# Reading a nanobody's interface with a phosphohistidine phosphatase

The nanobody covers a surface of loops and helices on its target, a phosphohistidine phosphatase from Verrucomicrobiota. This surface includes a cluster of arginines and histidines, an acidic stretch and several nonpolar side chains.

Target sequence: MTRRLIVMRHAESSWDSSMGSDHERTLNERGRKDAPRVGAALVQKGWIPELVLSSDAQRTSETFAGLSESFPGKVEARFLSSFYLAGPRAAEEEVVHLEGTVSCVLLLGHNPGWESLVEALSGEKVVMKPATAALLTLELDDWQGAMQAGKWKLEDVICPRET

Starting nanobody: DVQLVESGGGLVQPGGSLRLSCAASGFTIGSYEMSWFRQAPGKEREFIGAISPKGDRTYYADSEKGRFTISRDNSKNTLYLQMNSLRPEDTAVYYCAAVNLRADSDDGTRRYWGQGTLVTVSS

Predicted starting complex, target first:
């Protein structure tokens, strides 16, 4: 069965010092424009996730809201404190428990851990600027075997600021 | 110039308590969000919690909630981590970190890191 992972870094965040904490930082104007553009690109490529696993930070939640503006239907999202400023192990701990009926999942998180995750999965280094999404495939029957280092094929990278 | 130095680590029995300190030099922590991370052997670095520049807001990872308390004393340029009810799985090198929330990086590119202090929880 072809399994698809979209590994996405949150969109560009605000610099406003009045926010009080990093966890509460919101998207800036650029990030609010870029998130729906990535969502539209995912739809155009036929990579609509069935489930989004996201950090619980404000900036990742707002990135998901932007993606959802472009998705043709409602997509389930789970907001996980374990993904906040996390790396490949946090992603592994969630992905290995996915049900066999799920074929396409978006993982929404933070650097440098999300760049490390793409490298761990595909063996390829991808620079993940804000809102960058790496599109990965693997022939896999059971999600418990998902963490096959270097075995995921990097099919595409969506970067909204390639100009 | 700019340094963060953790201290107070050591060997402690399960169920025990330990207080870590992080002293900053070369800059003042008053405009920085301060945070604690840890790295157990063979694992990636893990976020524990953070405290706002003024010290009036804290955020903790769910797994650490209720056992660990972060505090700061800006007049002493020092961050603290109080750890209670320690378990063997808390064995790790503990790092403090500082980030200026006005900086362009939100994921750690401009975060200052300490050298770490080892905490071992064992009978």
């Amino acid at each position: 069965m072809t399994r698809r992972l979209i590994v996405m870094r949150h969109a560009e965040s605000s610099w406003d010092s009045s926010m009080g904490s990093d966890h509460e930082r919101t998207l800036n104007e650029r990030g609010r424009k870029d998130a729906p553009r990535v969502g539209a690109a995912l739809v155009q490529k036929g990579w609509i996730p069935e489930l989004v696993l996201s950090s619980d930070a404000q900036r990742t939640s707002e990135t998901f809201a932007g993606l959802s503006e472009s998705f043709p239907g409602k997509v389930e999202a789970r907001f996980l404190s374990s993904f906040y400023l996390a790396g490949p192990r946090a992603a592994e701990e969630e992905v290995v428990h996915l049900e066999g009926t799920v074929s396409c999942v978006l993982l929404l998180g933070h650097n440098p851990g999300w760049e490390s995750l793409v490298e761990a999965l595909s063996g390829e280094k991808v620079v993940m600027k804000p809102a960058t999404a790496a599109l990965l495939t693997l022939e896999l029957d059971d999600w418990q075997g998902a963490m096959q280092a270097g075995k995921w094929k990097l099919e595409d990278v969506i970067c909204p600021r390639e100009t | 110039d700019v340094q963060l130095v953790e201290s107070g680590g050591g060997l402690v029995q399960p169920g025990g308590s330990l207080r870590l300190s992080c002293a900053a030099s070369g800059f003042t922590i008053g405009s920085y969000e301060m945070s604690w991370f840890r790295q157990a052997p063979g694992k990636e670095r893990e976020f524990i919690g953070a405290i706002s520049p003024k010290g009036d807001r804290t955020y903790y990872a769910d797994s650490e909630k209720g056992r660990f308390t972060i505090s700061r004393d800006n007049s002493k340029n020092t961050l603290y981590l109080q750890m209670n009810s320690l378990r063997p799985e808390d064995t790790a090198v503990y790092y403090c970190a500082a980030v200026n929330l006005r900086a362009d990086s939100d994921d750690g590119t401009r975060r200052y890191w300490g050298q770490g202090t080892l905490v071992t929880v064992s009978s």

All structures and binding changes here are computed, not measured. Numbering runs sequentially along each chain, with no antibody scheme. Each mutant is built on and compared with the reference, the best design so far, initially the starting nanobody.

## Y59W/R111H

Is Y59W/R111H likely to gain or lose affinity for the target?

Likely neither; predicted affinity holds, and the reference stays. In CDR2, Y59 hydrogen-bonds to target H23 and D56 and rests against H23 and Y84, whereas W59 only grazes S21 and E24. In CDR3, R111 brushes target D22 and L85, while H111 settles against L85 and P112. The pose shifts and binder F37 meets target Y84, so new contacts may offset the lost ones.

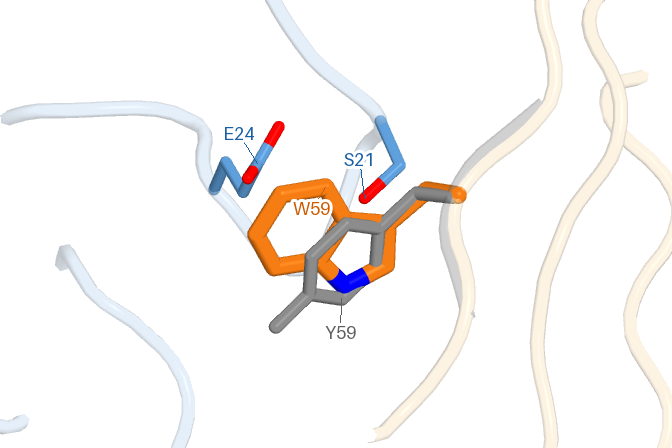
Y59W is shown near target S21 and E24, with the old side chain gray, the new one orange and target residues blue. Throughout, dashed lines are the polar contacts of just the one model drawn; the description keeps to bonds found in a majority of the models.

## D107H

Is D107H harmful or helpful to the complex?

Very harmful, by prediction. D107 in CDR3 forms salt bridges with target R9 and R59 and hydrogen-bonds to H10 and the N111 backbone. The mutant cannot be placed reliably, plausibly because a bulkier, mostly neutral histidine cannot satisfy this basic cluster.

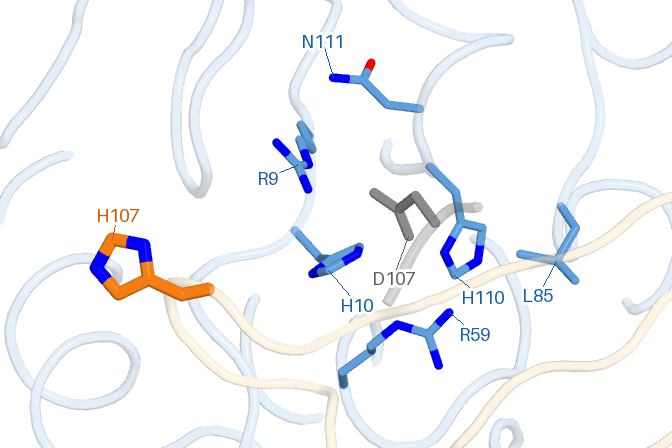
D107H is overlaid on the earlier pose, among target R9, H10, R59, L85, H110 and N111.

## A103T

How does A103T fare against the reference?

It fares better in the prediction and becomes the reference. A103 in CDR3 skims target W15, while T103 has no lasting target contact. Elsewhere, binder D62 gains a backbone hydrogen bond to target S81, and binder E33 loses its packing against target D22. These contacts do not clearly explain the gain.

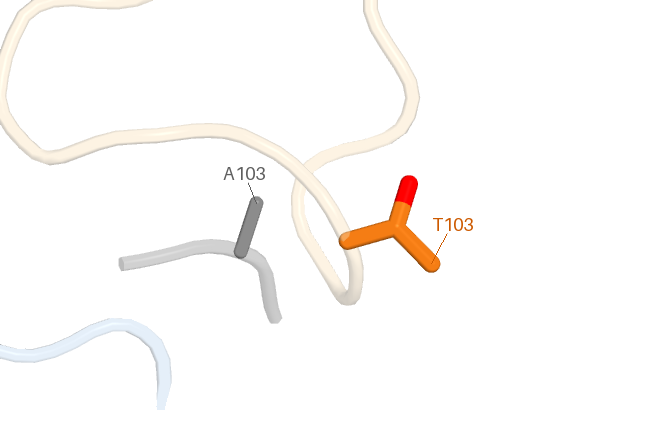
A103T is shown with no target residue near enough to draw.

## T103Q/G108L

Would T103Q/G108L bind better or worse than the reference?

Better, as modelled, and both edits carry forward. Q103 lightly touches target W15, which T103 does not. G108 only brushes target R25, whereas L108 lies against L85 and P112. Covering that nonpolar patch is a plausible benefit, although neither edit is tested alone.

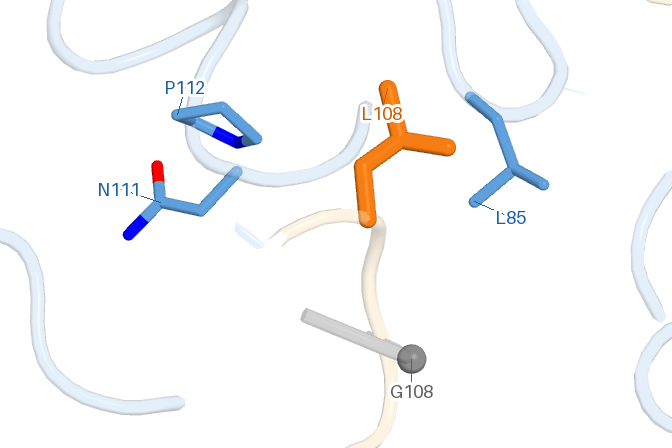
G108L is shown beside target L85, N111 and P112.

## S105H/D106Q

Which better describes S105H/D106Q: a stronger binder than the reference, or a weaker one?

A much weaker one, by prediction. In the current reference, D106 of CDR3 forms a salt bridge with target R9 and leans on H10. Neutral Q106 merely grazes R9, and H105 gives up serine's light contact with target W15 and R25. The lost charge is a likely cause, but either edit could contribute.

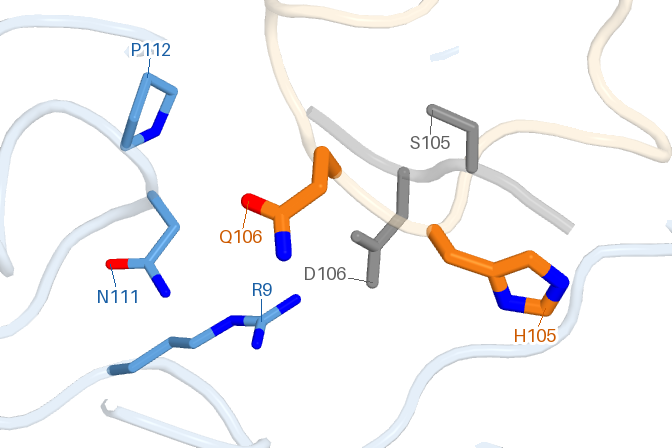
D106Q and S105H are shown with target R9, N111 and P112.

## Q103G/T109G

Is Q103G/T109G likely to gain or lose affinity?

Likely to lose it. Binder position 103 skims target W15 either way, and position 109 has no stable contact before or after. Binder D106 loses its packing against target H10, although binder E44 gains a hydrogen bond to the target G87 backbone. The added glycines may loosen CDR3.

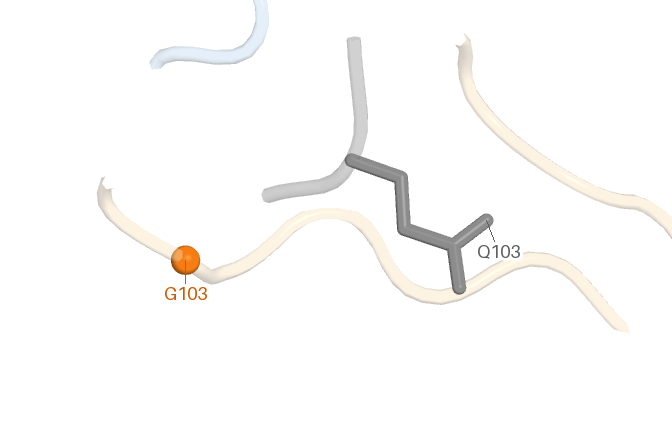
Q103G is shown without any target residue in drawing range.

## S31D/T109G

Does S31D/T109G harm or help the complex?

It is predicted to do severe harm. Neither S31 in CDR1 nor T109 in CDR3 holds a steady target contact, yet the mutant has no dependable pose. Direct contacts do not explain this, though T109G appears in the previous mutant too, hinting that threonine supports the loop's shape.

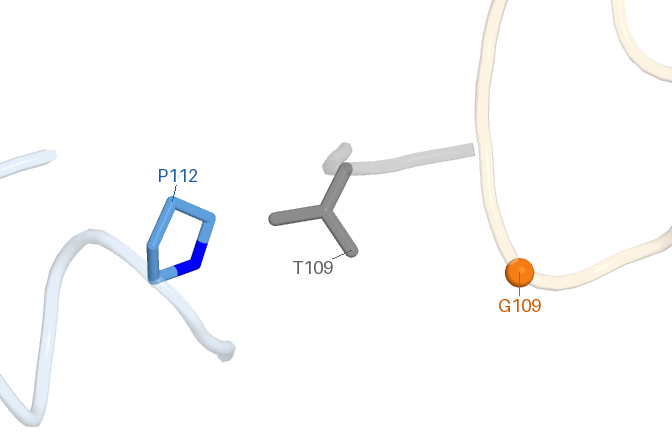
T109G is overlaid on the earlier pose, near target P112.

## E33D/Q103T

How does E33D/Q103T compare with the reference?

It fares far worse in the model. D33 in CDR1 keeps glutamate's contacts with target S21 and D22, including the hydrogen bond to the D22 backbone, while T103 loses a faint touch on target W15. Nearby, binder R57 loses its bond to the target M19 backbone, and binder L101 leaves target G20 and S21. The shorter acid may disturb its neighbours, but its effect is not isolated.

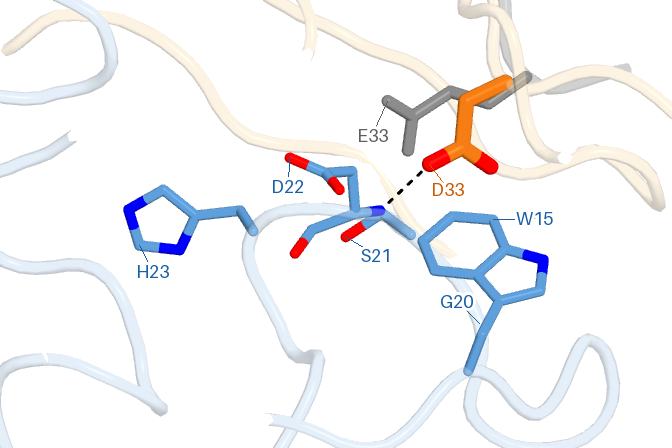
E33D is shown with target W15, G20, S21, D22 and H23.

## L101H/S105R

Would L101H/S105R bind better or worse than the reference?

Worse, by prediction. L101 in CDR3 lies along target G20, S21 and D22, whereas H101 meets S17 instead. R105 keeps only serine's slight contact with target W15. Binder D107 gains a salt bridge with target R25 but also approaches the like-charged D22, suggesting a less suitable loop arrangement.

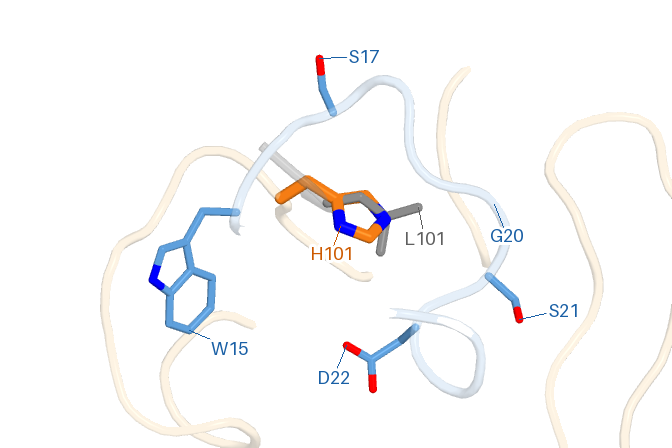
L101H is shown with target W15, S17, G20, S21 and D22.

## R57W

Is R57W a stronger binder than the reference, or a weaker one?

A far weaker one, as computed. R57 in CDR2 forms a salt bridge with target E24 and hydrogen-bonds to the M19 backbone. Tryptophan rests against G20 and S21 instead, which apparently cannot replace the charge pairing and hydrogen bond.

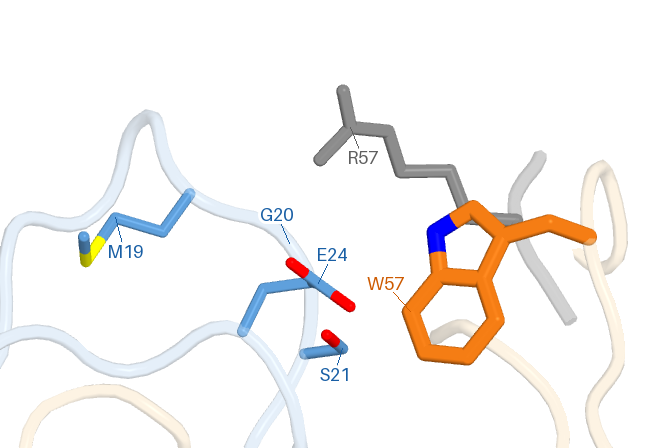
R57W is shown beside target M19, G20, S21 and E24.

## D106Y

Should D106Y be expected to gain or lose affinity?

It is expected to lose a great deal. Tyrosine lies against target S13 and R25, giving up aspartate's salt bridge with R9 and its contact with H10. This single edit supports the inference that the basic cluster favors a small acid here.

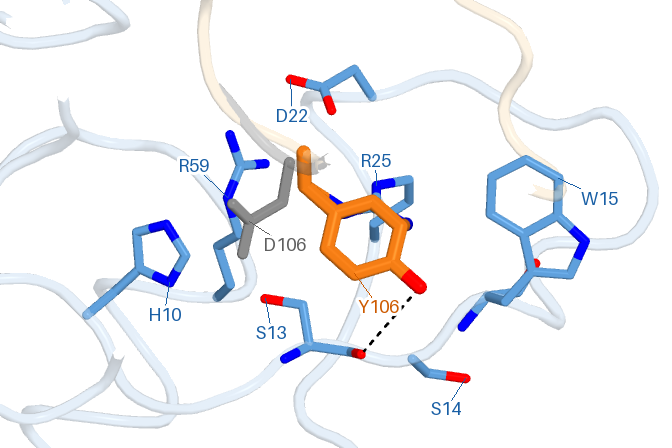
D106Y is shown among target residues including H10, S13, R25 and R59.

## S52T

Is S52T harmful or helpful to the complex?

Neither; it is predicted to be roughly neutral and is not kept. S52 in CDR2 grazes target G20, and T52 grazes G20 and S21. There seems to be room for the extra methyl group. Binder D106 gains a salt bridge with target R25, without evident benefit.

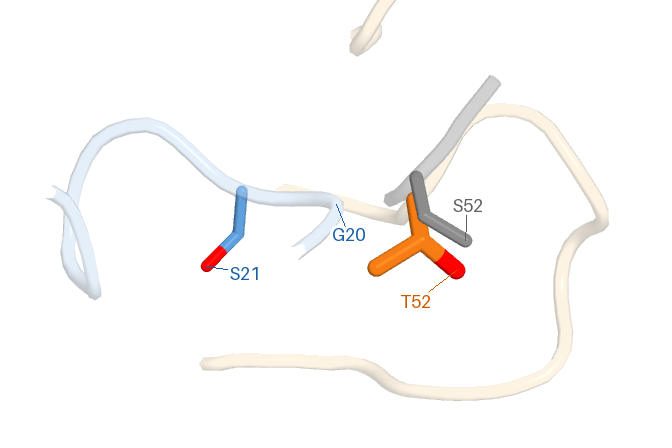
S52T is shown next to target G20 and S21.

## Y59E/R111Y

How does Y59E/R111Y fare against the reference?

It fares far worse in the prediction, with no trustworthy pose. The edits remove the Y59 side chain, which engages target H23, D56 and Y84, and the salt bridge that R111 now makes with target D22. Glutamate near target D56 may also be repelled, but the edits cannot be judged separately.

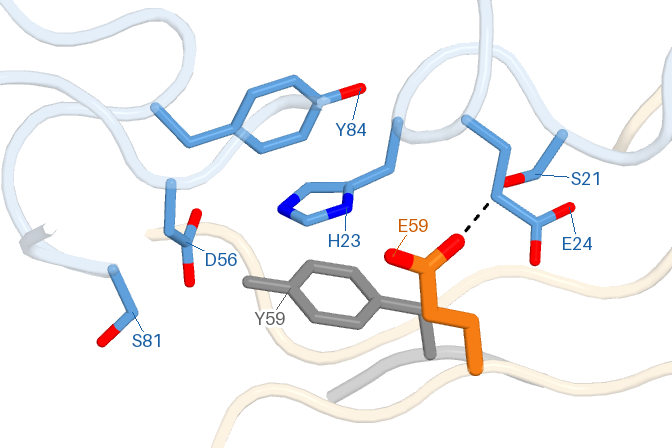
Y59E is shown with target residues including H23, E24, D56 and Y84.

## N100R/S105D

Would N100R/S105D bind better or worse than the reference?

Much worse, as modelled. N100 in CDR3 has no persistent contact, and R100 only skims target W15. D105 exchanges serine's light contacts with target W15 and R25 for a faint one with R9. Binder L101 and D106 lose packing against target G20 and H10, respectively, so the new charges may unsettle the loop.

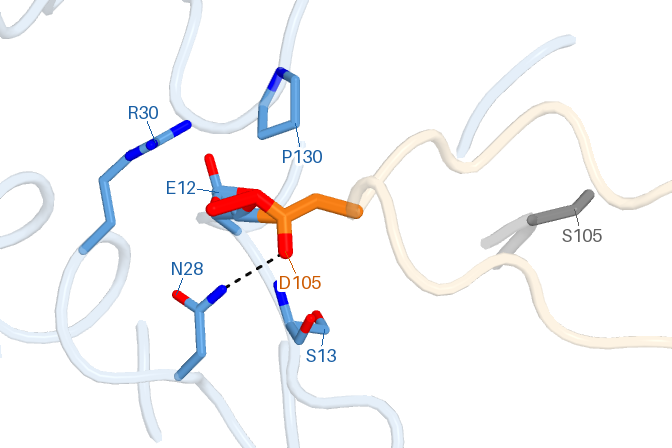
S105D is shown with target E12, S13, N28, R30 and P130.

## Q103I/S105I

Which better describes Q103I/S105I: a stronger binder or a weaker one?

A weaker one than the reference, by prediction. Both positions still brush target W15, and I105 also grazes D22 while keeping serine's touch on R25. Such small contact changes leave the loss unexplained.

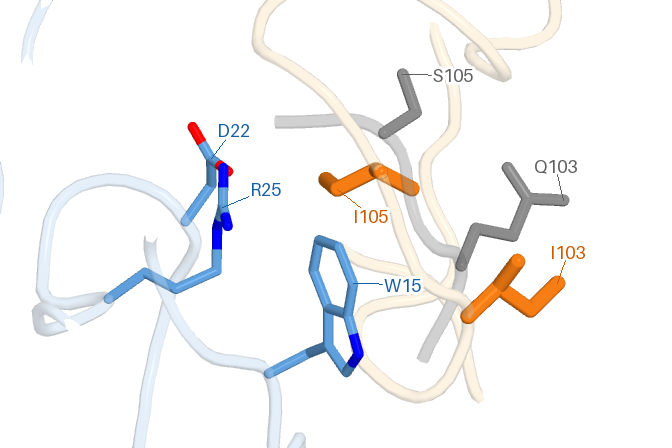
S105I and Q103I are shown near target W15, D22 and R25.

## I29F/V99L

Is I29F/V99L likely to gain or lose affinity?

Likely to gain it, and the mutant becomes the reference. Position 29 in CDR1 has no steady target contact with either side chain. In CDR3, L99 reaches target D22 where valine does not, and the backbones of binder L101 and Q103 gain hydrogen bonds to target R25. Leucine may seat the loop better, though F29 could contribute indirectly.

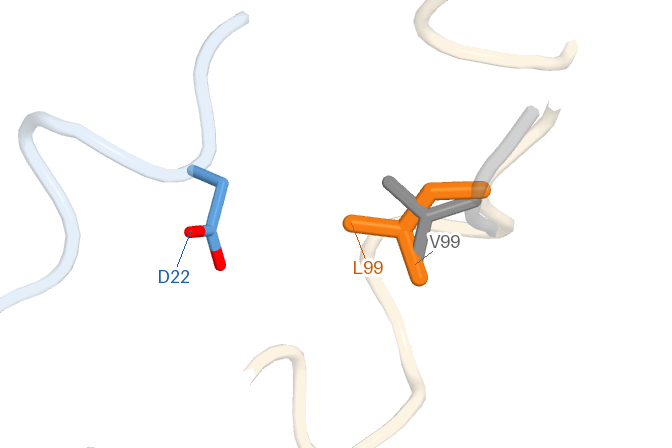
V99L is shown beside target D22.

## I29F/V99L/A103Q/G108L

The best design overall carries I29F/V99L/A103Q/G108L. It is predicted to bind far better than the starting nanobody, and its interface is modelled with confidence.

Final sequence: DVQLVESGGGLVQPGGSLRLSCAASGFTFGSYEMSWFRQAPGKEREFIGAISPKGDRTYYADSEKGRFTISRDNSKNTLYLQMNSLRPEDTAVYYCAALNLRQDSDDLTRRYWGQGTLVTVSS

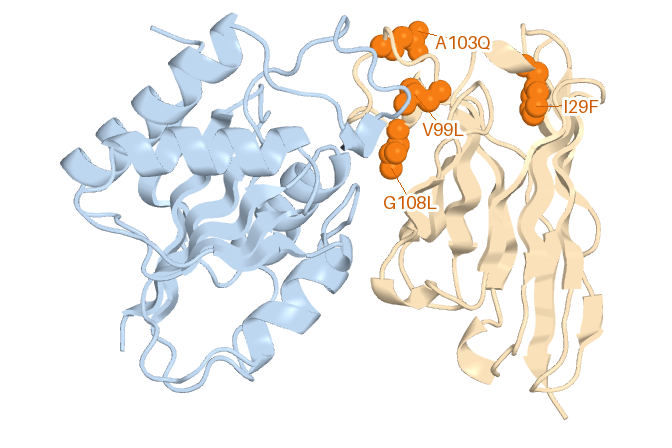
The whole final complex is shown with the target pale blue, the binder pale orange and side chains that differ from the start as orange spheres.

## What this target wants from a binder

The predictions favor CDR3 aspartates facing the target's basic cluster. D107 fills that role at the start. In the final design, D106 pairs with target R9 and R59 and hydrogen-bonds to H10 and H110, while binder D104 also pairs with R9. Between these acids, the small, polar S105 bonds to target D22 and R59.

Along the target's acidic stretch, they favor binder R57 for pairing with E24, binder E33 for bonding to the D22 backbone, and binder Y59 against H23, D56 and Y84. Leucines at binder positions 99, 101 and 108 supply packing against target G20 to D22 and P112. Framework residues E44, F47 and D62 also make contact, but are untested.

The predictions argue against removing the charges at binder positions 57, 106 and 107. With less certainty, because these edits come in pairs, they also discourage shortening E33, replacing L101 or S105, putting an acid at 59 and placing glycine at 109.